# Side-chain changes in an antibody Fv against a Streptomyces STAS domain protein

The target is a STAS domain-containing protein from Streptomyces: MSEDPEVLTTVTGEVRVVRVAGEFDFDTAERLVRAFDPREGGGATATVLDLSQVRFADSAFLHALLQARARHLEAGVPLVLAQPAACVVRLLEVTGTTGSFTLAGTVTAAVSAARGVSSDGPTEG

The starting antibody Fv is: VH: QVQLQESGPGLVKPSQTLSLTCSFSGFSLDIRDLAVGWIRQPSGKGLEWLAYIRRRDSTSYNPSLKSRLTISKDTSKNQVSLKITSVTAADTAVYFCARLVFIALDYWGQGTLVTVSS VL: DIQMTQSTSSLSASVGDRVTITCRASQRISGFVAWYQQKPGKAVKLLIYYASKLQSGVPSRFSGSGSGTDYTLTISSLQQEDFATYFCQQQVGTRSTFGQGTKLEIK

A model of the two together, with the target as the first chain:
């Protein structure tokens, strides 16, 4: 029934890539909070969220992203959002939270950005 | 113009099922980013969220009440219904329906009083 | 399970006063806080969402602020029509909870 949502994690050069696909709503958002947690990374030193295949996202999805951001900042682990789907982009725009995240146009660019990250990304306001 | 209106039985006896209907206009539950929910308020007390329903019958329920609640919709009629089984005096309240956009309830109905009494 | 606490149940104030109403969450909630105005006989009205964003059509004398667990609603210069009950609300995950309400009365 909610079998369309998919969360897949791989590690590429010490960067954890979490790919999220399908529709996410109130009932599935807790999976995202856990999957995005930097402590789920096993030795990985940075996280990339591949959001290219998200088909639906609501306030619970944004909550999971904001929690991921806060936890990554606390842990000193870089977080990059790769190729967010249109529904995710719109959610970030409507809430005014786009500037809270580091975005990349492809997963490859996001992995490169995550490996080279210092603290010189935008400060969260 | 967005409007929501609750209708309900007024009086329900203990142990029966309370059925409520929210009729709305000015929007459709077939678009993303919207839900309709039910909130109740006992006299002189605070607000308690009960349930939300979205497109594709995606539902969320207050965990403490989940076993007694059923929310459903009829999109052709722009209606959302809530059933609460096995009511007691603790279910006496004003019942509101409201529209959820992201994390906020931007439009509310006027509320309908339901009293649970013998 | 996230509790929202409005420790003040009633406030008295005069027209023109600056009024601040506070709300505390039992845990961090990422700013997913809304503020509502309730008057007898009228529909509940959304004032502020996402902690600080003003809803369309709401006067600019209303503002919201806060982060983490502590959030506030401020009315910069109280008007006659602002006497009402004010609720905060959070929605994190699958649960929405409300504060107990703060009734703002004419002094």

All structures and binding outcomes described here are computational predictions, and none comes from an experiment.

## CDR-H3 and CDR-L2

The first mutant has leucine in place of H:Phe102, and it is predicted to bind better than the starting Fv. (H: and L: mark the binder's heavy and light chains, target residues have no prefix, and each chain is numbered sequentially.) In CDR-H3, both side chains rest against Leu91 and Val94 on a target helix. The contacts alone do not explain the gain, though the smaller leucine may fit this aliphatic surface more comfortably. This mutant becomes the template, the best design so far, on which the next is built and against which it is judged.

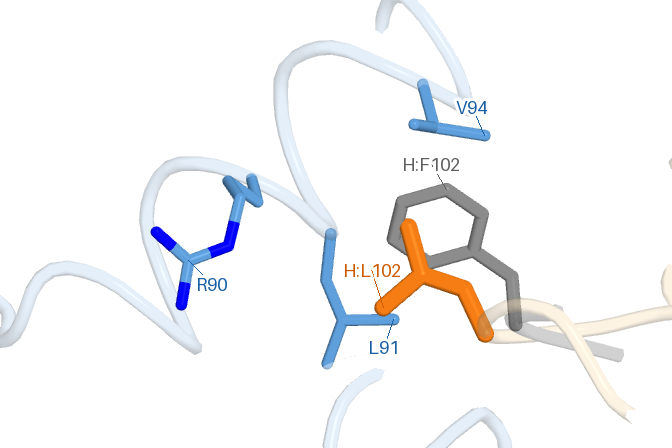
Leucine (orange) in place of H:Phe102 (gray, overlaid on the new pose), with target Arg90, Leu91 and Val94 in blue. Throughout, dashed lines are the polar contacts of just the one model drawn; the text counts only contacts that most of the models share.

With aspartate in place of L:Tyr50, the modelled interface deteriorates sharply. The CDR-L2 tyrosine lies against Thr95 and Thr97, whereas the mutant cannot be placed reliably on the target. A short, charged side chain is probably a poor substitute for the ring's broad face.

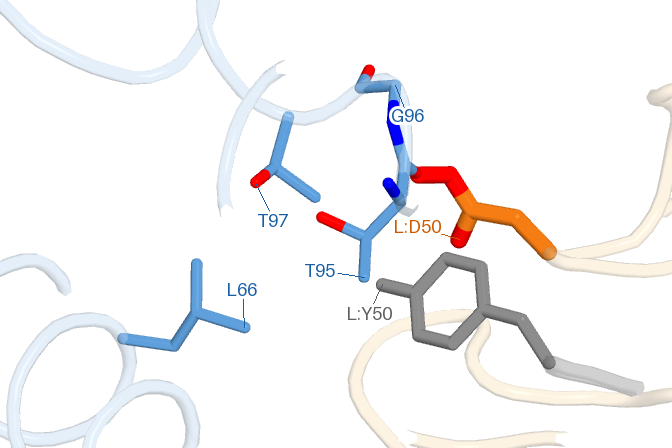
Aspartate in place of L:Tyr50, with target Leu66, Thr95, Gly96 and Thr97.

Asparagine in place of L:Tyr50 is expected to reduce affinity greatly. Again no dependable binding pose emerges. Since asparagine is neutral, charge alone cannot account for both results, and the likelier common cause is loss of the ring that covers the two threonines. The template keeps its tyrosine.

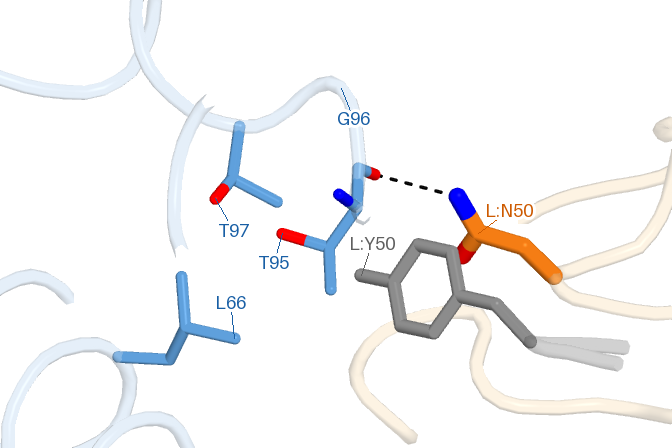
Asparagine in place of L:Tyr50, with target Leu66, Thr95, Gly96 and Thr97.

## CDR-H2 and CDR-L1

Arginine in place of H:Ser58 improves the modelled interface. The CDR-H2 serine has no lasting contact with the target, but the longer, positively charged arginine forms a salt bridge with Glu23, in a target loop. H:Arg54 also gains a bridge to this glutamate, so the benefit plausibly comes from better charge pairing. The mutation joins the template.

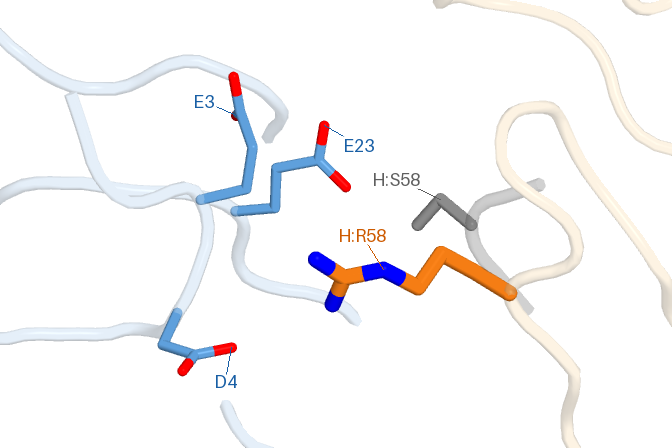
Arginine in place of H:Ser58, with target Glu3, Asp4 and Glu23.

A mutant with histidine in place of L:Ile29 is predicted to bind worse. The CDR-L1 isoleucine only grazes His63, and the histidine finds no consistent partner. The larger changes are nearby: L:Ser30 and L:Val92 lose His63, and L:Phe32 loses Leu66. New contacts from H:Arg32 to Arg55 and from L:Val92 to Phe26 apparently do not compensate. Isoleucine, which is retained, may serve mainly to hold its neighbours in position.

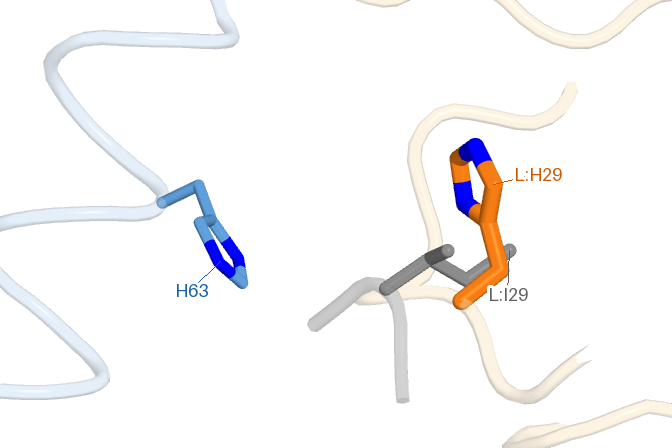
Histidine in place of L:Ile29, with target His63.

## The CDR-L3 loop

Leucine in place of L:Thr94 is expected to enhance affinity. The threonine brushes Phe26, Asp27 and Glu30, while the leucine makes a backbone hydrogen bond to Asp58. L:Val92 also gains contact with Ala60, although H:Leu102 parts from Leu91 and H:Ile103 from Ser59. Leucine's side chain cannot form hydrogen bonds, so it presumably acts indirectly, by changing how the loop sits. This mutant is the new template.

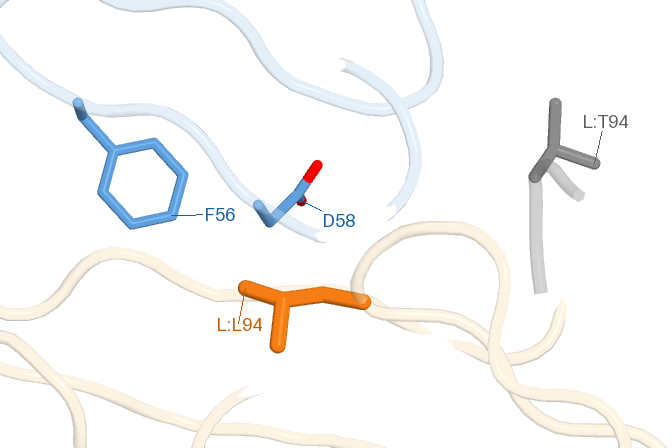
Leucine in place of L:Thr94, the earlier binder overlaid on the new pose, with target Phe56 and Asp58.

With leucine in place of L:Val92, the Fv is predicted to bind far worse. Valine touches both Ala60 and His63, about a helical turn apart, but leucine keeps only His63. The extra carbon may make the side chain too long to nestle between them. H:Leu102 regains Leu91, evidently not enough to offset the change, and valine stays.

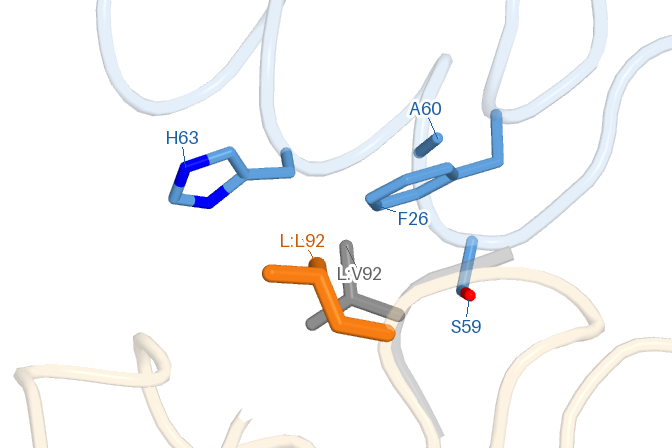
Leucine in place of L:Val92, with target Phe26, Ser59, Ala60 and His63.

Serine in place of L:Gly93 causes the modelled interface to deteriorate severely. Glycine makes a backbone hydrogen bond to Ser59, whereas serine merely skims Phe26. L:Val92 loses Ala60, H:Arg56 loses its salt bridge to Glu23, and other heavy-chain contacts rearrange. Glycine allows backbone angles and close approaches that other residues resist, and the loop may need either property. The mutation is discarded.

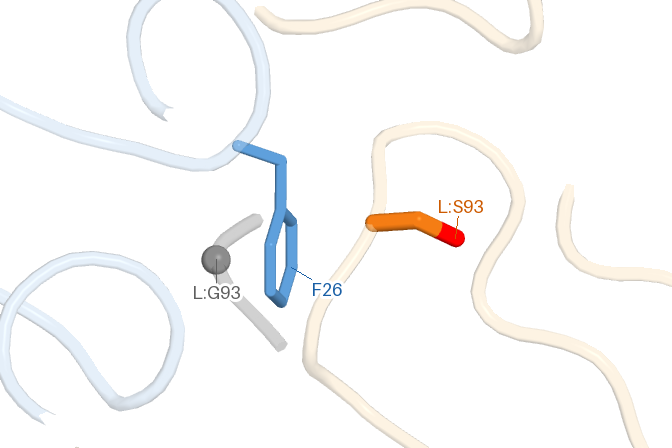
Serine in place of L:Gly93, the template overlaid on the new pose, with target Phe26.

## The surface around target Val94 and Thr95

Tryptophan in place of L:Tyr50 is expected to reduce affinity substantially. It still meets Thr95 and Thr97, while L:Lys53 loses Thr95 and H:Leu102 picks up Leu91. These modest shifts do not fully explain so large an effect, though the bulkier ring may crowd the site. Together with the aspartate and asparagine mutants, this suggests a need for tyrosine's particular size and shape, and the template is unchanged.

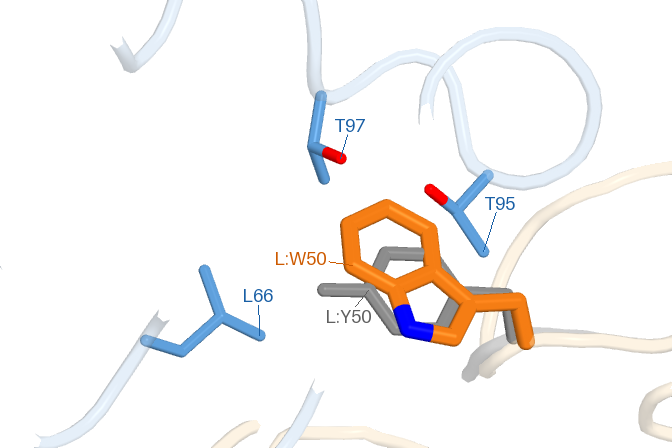
Tryptophan in place of L:Tyr50, with target Leu66, Thr95 and Thr97.

Valine in place of H:Ile103 leaves predicted binding essentially unchanged. The CDR-H3 isoleucine sits against Val94, and the shorter valine makes only glancing contact with Ser59, Val94 and Thr95. Elsewhere, H:Leu102 recovers Leu91 and the bridge from H:Arg56 to Glu23 disappears. Gains and losses may roughly cancel. With no clear advantage to valine, the template keeps isoleucine.

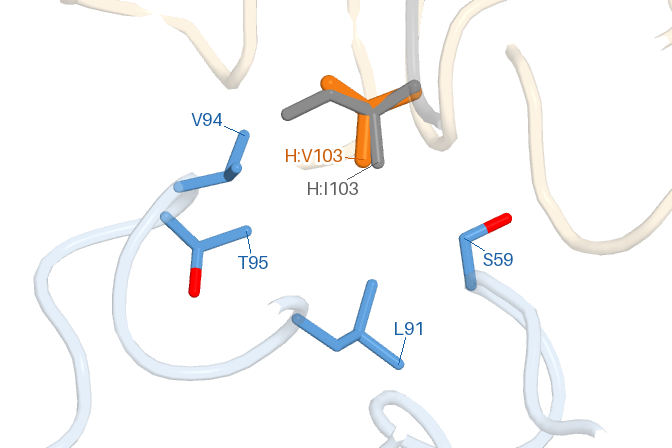
Valine in place of H:Ile103, with target Ser59, Leu91, Val94 and Thr95.

## The polar contacts

The mutant carrying aspartate in place of L:Ser30 is predicted to bind worse. Both residues touch His63 and hydrogen-bond to it from CDR-L1, but only serine also contacts Leu66. L:Val92 loses Ala60 and H:Arg56 its bridge to Glu23, while H:Leu102 regains Leu91. A carboxylate is costly to strip of water and may be unwelcome beside the nonpolar Leu66, even with the hydrogen bond intact. Serine is retained.

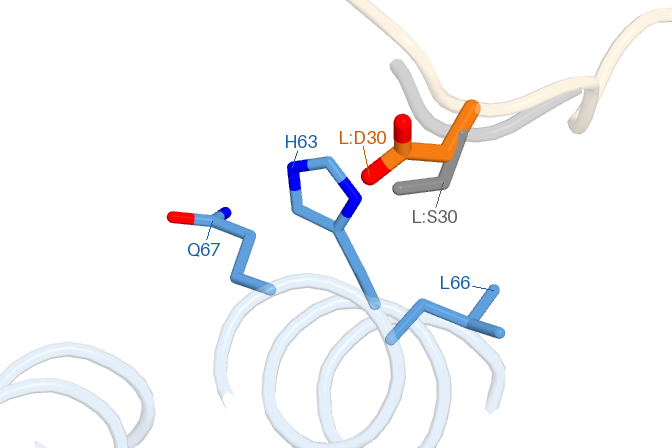
Aspartate in place of L:Ser30, with target His63, Leu66 and Gln67.

When histidine stands in place of L:Arg95, the modelled interface deteriorates. This CDR-L3 arginine does two jobs, lying along Phe26 and forming a salt bridge with Asp27. Histidine, shorter and mostly uncharged at neutral pH, manages only the first. The backbone hydrogen bond from L:Leu94 to Asp58 and the bridge from H:Arg56 to Glu23 also go. These polar losses probably outweigh the contacts CDR-H3 gains with Leu91 and Ser59, and arginine remains.

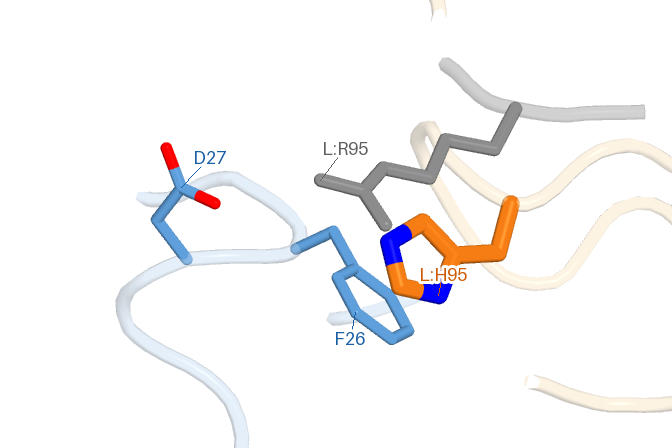
Histidine in place of L:Arg95, with target Phe26 and Asp27.

Serine in place of H:Arg58, a return to the starting residue, is expected to reduce affinity. The salt bridge from this position to Glu23 vanishes, with no other change in contacts. The reversal supports the inference that the bridge itself is useful, now in a template that also carries L:Leu94. The arginine is kept.

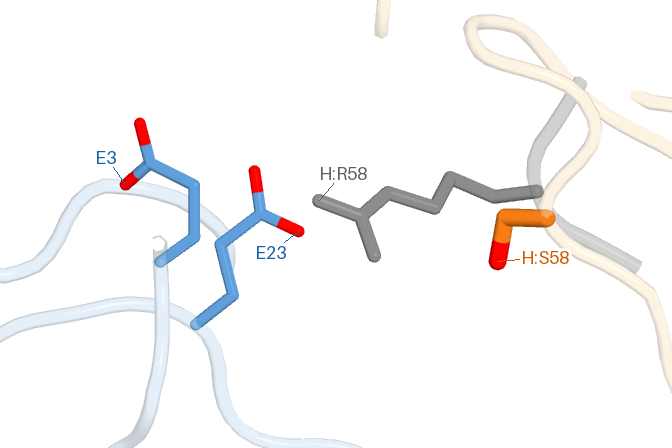
Serine in place of H:Arg58, with target Glu3 and Glu23.

Arginine in place of L:Gly93 gives an Fv predicted to bind far worse. As with serine here, the backbone hydrogen bond to Ser59 gives way to a faint contact with Phe26. H:Asp33, H:Ile103 and L:Ser30 lose packing against Arg90, Val94 and His63, respectively, although new contacts appear, including a salt bridge from H:Arg54 to Asp25. That two such different side chains behave alike points to a need for glycine itself, which the template retains.

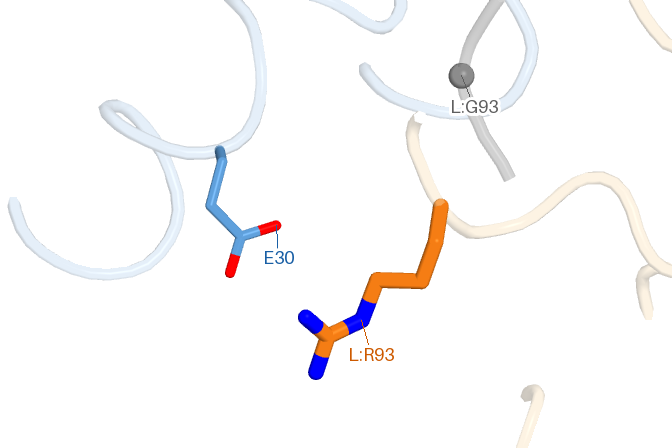
Arginine in place of L:Gly93, the template overlaid on the new pose, with target Glu30.

## The interface as a whole

The best design combines leucine in place of H:Phe102, arginine in place of H:Ser58 and leucine in place of L:Thr94. It is predicted to bind far better than the starting Fv, although confidence in its modelled interface is only moderate.

Its sequence is: VH: QVQLQESGPGLVKPSQTLSLTCSFSGFSLDIRDLAVGWIRQPSGKGLEWLAYIRRRDRTSYNPSLKSRLTISKDTSKNQVSLKITSVTAADTAVYFCARLVLIALDYWGQGTLVTVSS VL: DIQMTQSTSSLSASVGDRVTITCRASQRISGFVAWYQQKPGKAVKLLIYYASKLQSGVPSRFSGSGSGTDYTLTISSLQQEDFATYFCQQQVGLRSTFGQGTKLEIK

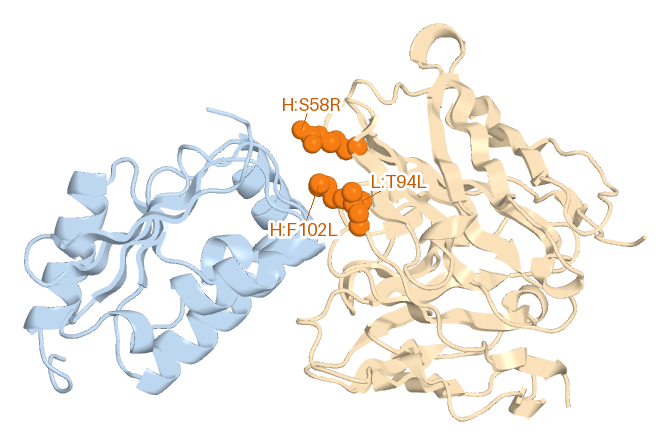
The final complex, with the target in pale blue, the binder in pale orange and the side chains that differ from the start as orange spheres.

For this target, the predictions favor a close fit to the stretch from Asp58 to Leu66. CDR-L3 supplies backbone hydrogen bonds from L:Gln91 and L:Gly93 to Ser59 and from L:Leu94 to Asp58, with the compact L:Val92 against Ala60 and His63. CDR-L1 adds the small, neutral L:Ser30 and the aromatic L:Phe32, probably supported by L:Ile29. Near Val94, Thr95 and Thr97, the preferred residues are aliphatic at H:102 and H:103 and tyrosine at L:50.

The predictions also favor complementary charges: H:Arg54, H:Arg56 and H:Arg58 around Glu23, L:Arg95 at Asp27, and H:Asp33 at Arg90. Of these, only H:Arg58 and L:Arg95 are tested directly by mutation. The changes they disfavor are removing either of those arginines, adding a side chain at L:Gly93, lengthening L:Val92, placing histidine at L:29 or aspartate at L:30, and exchanging L:Tyr50 for a small polar residue or a larger ring.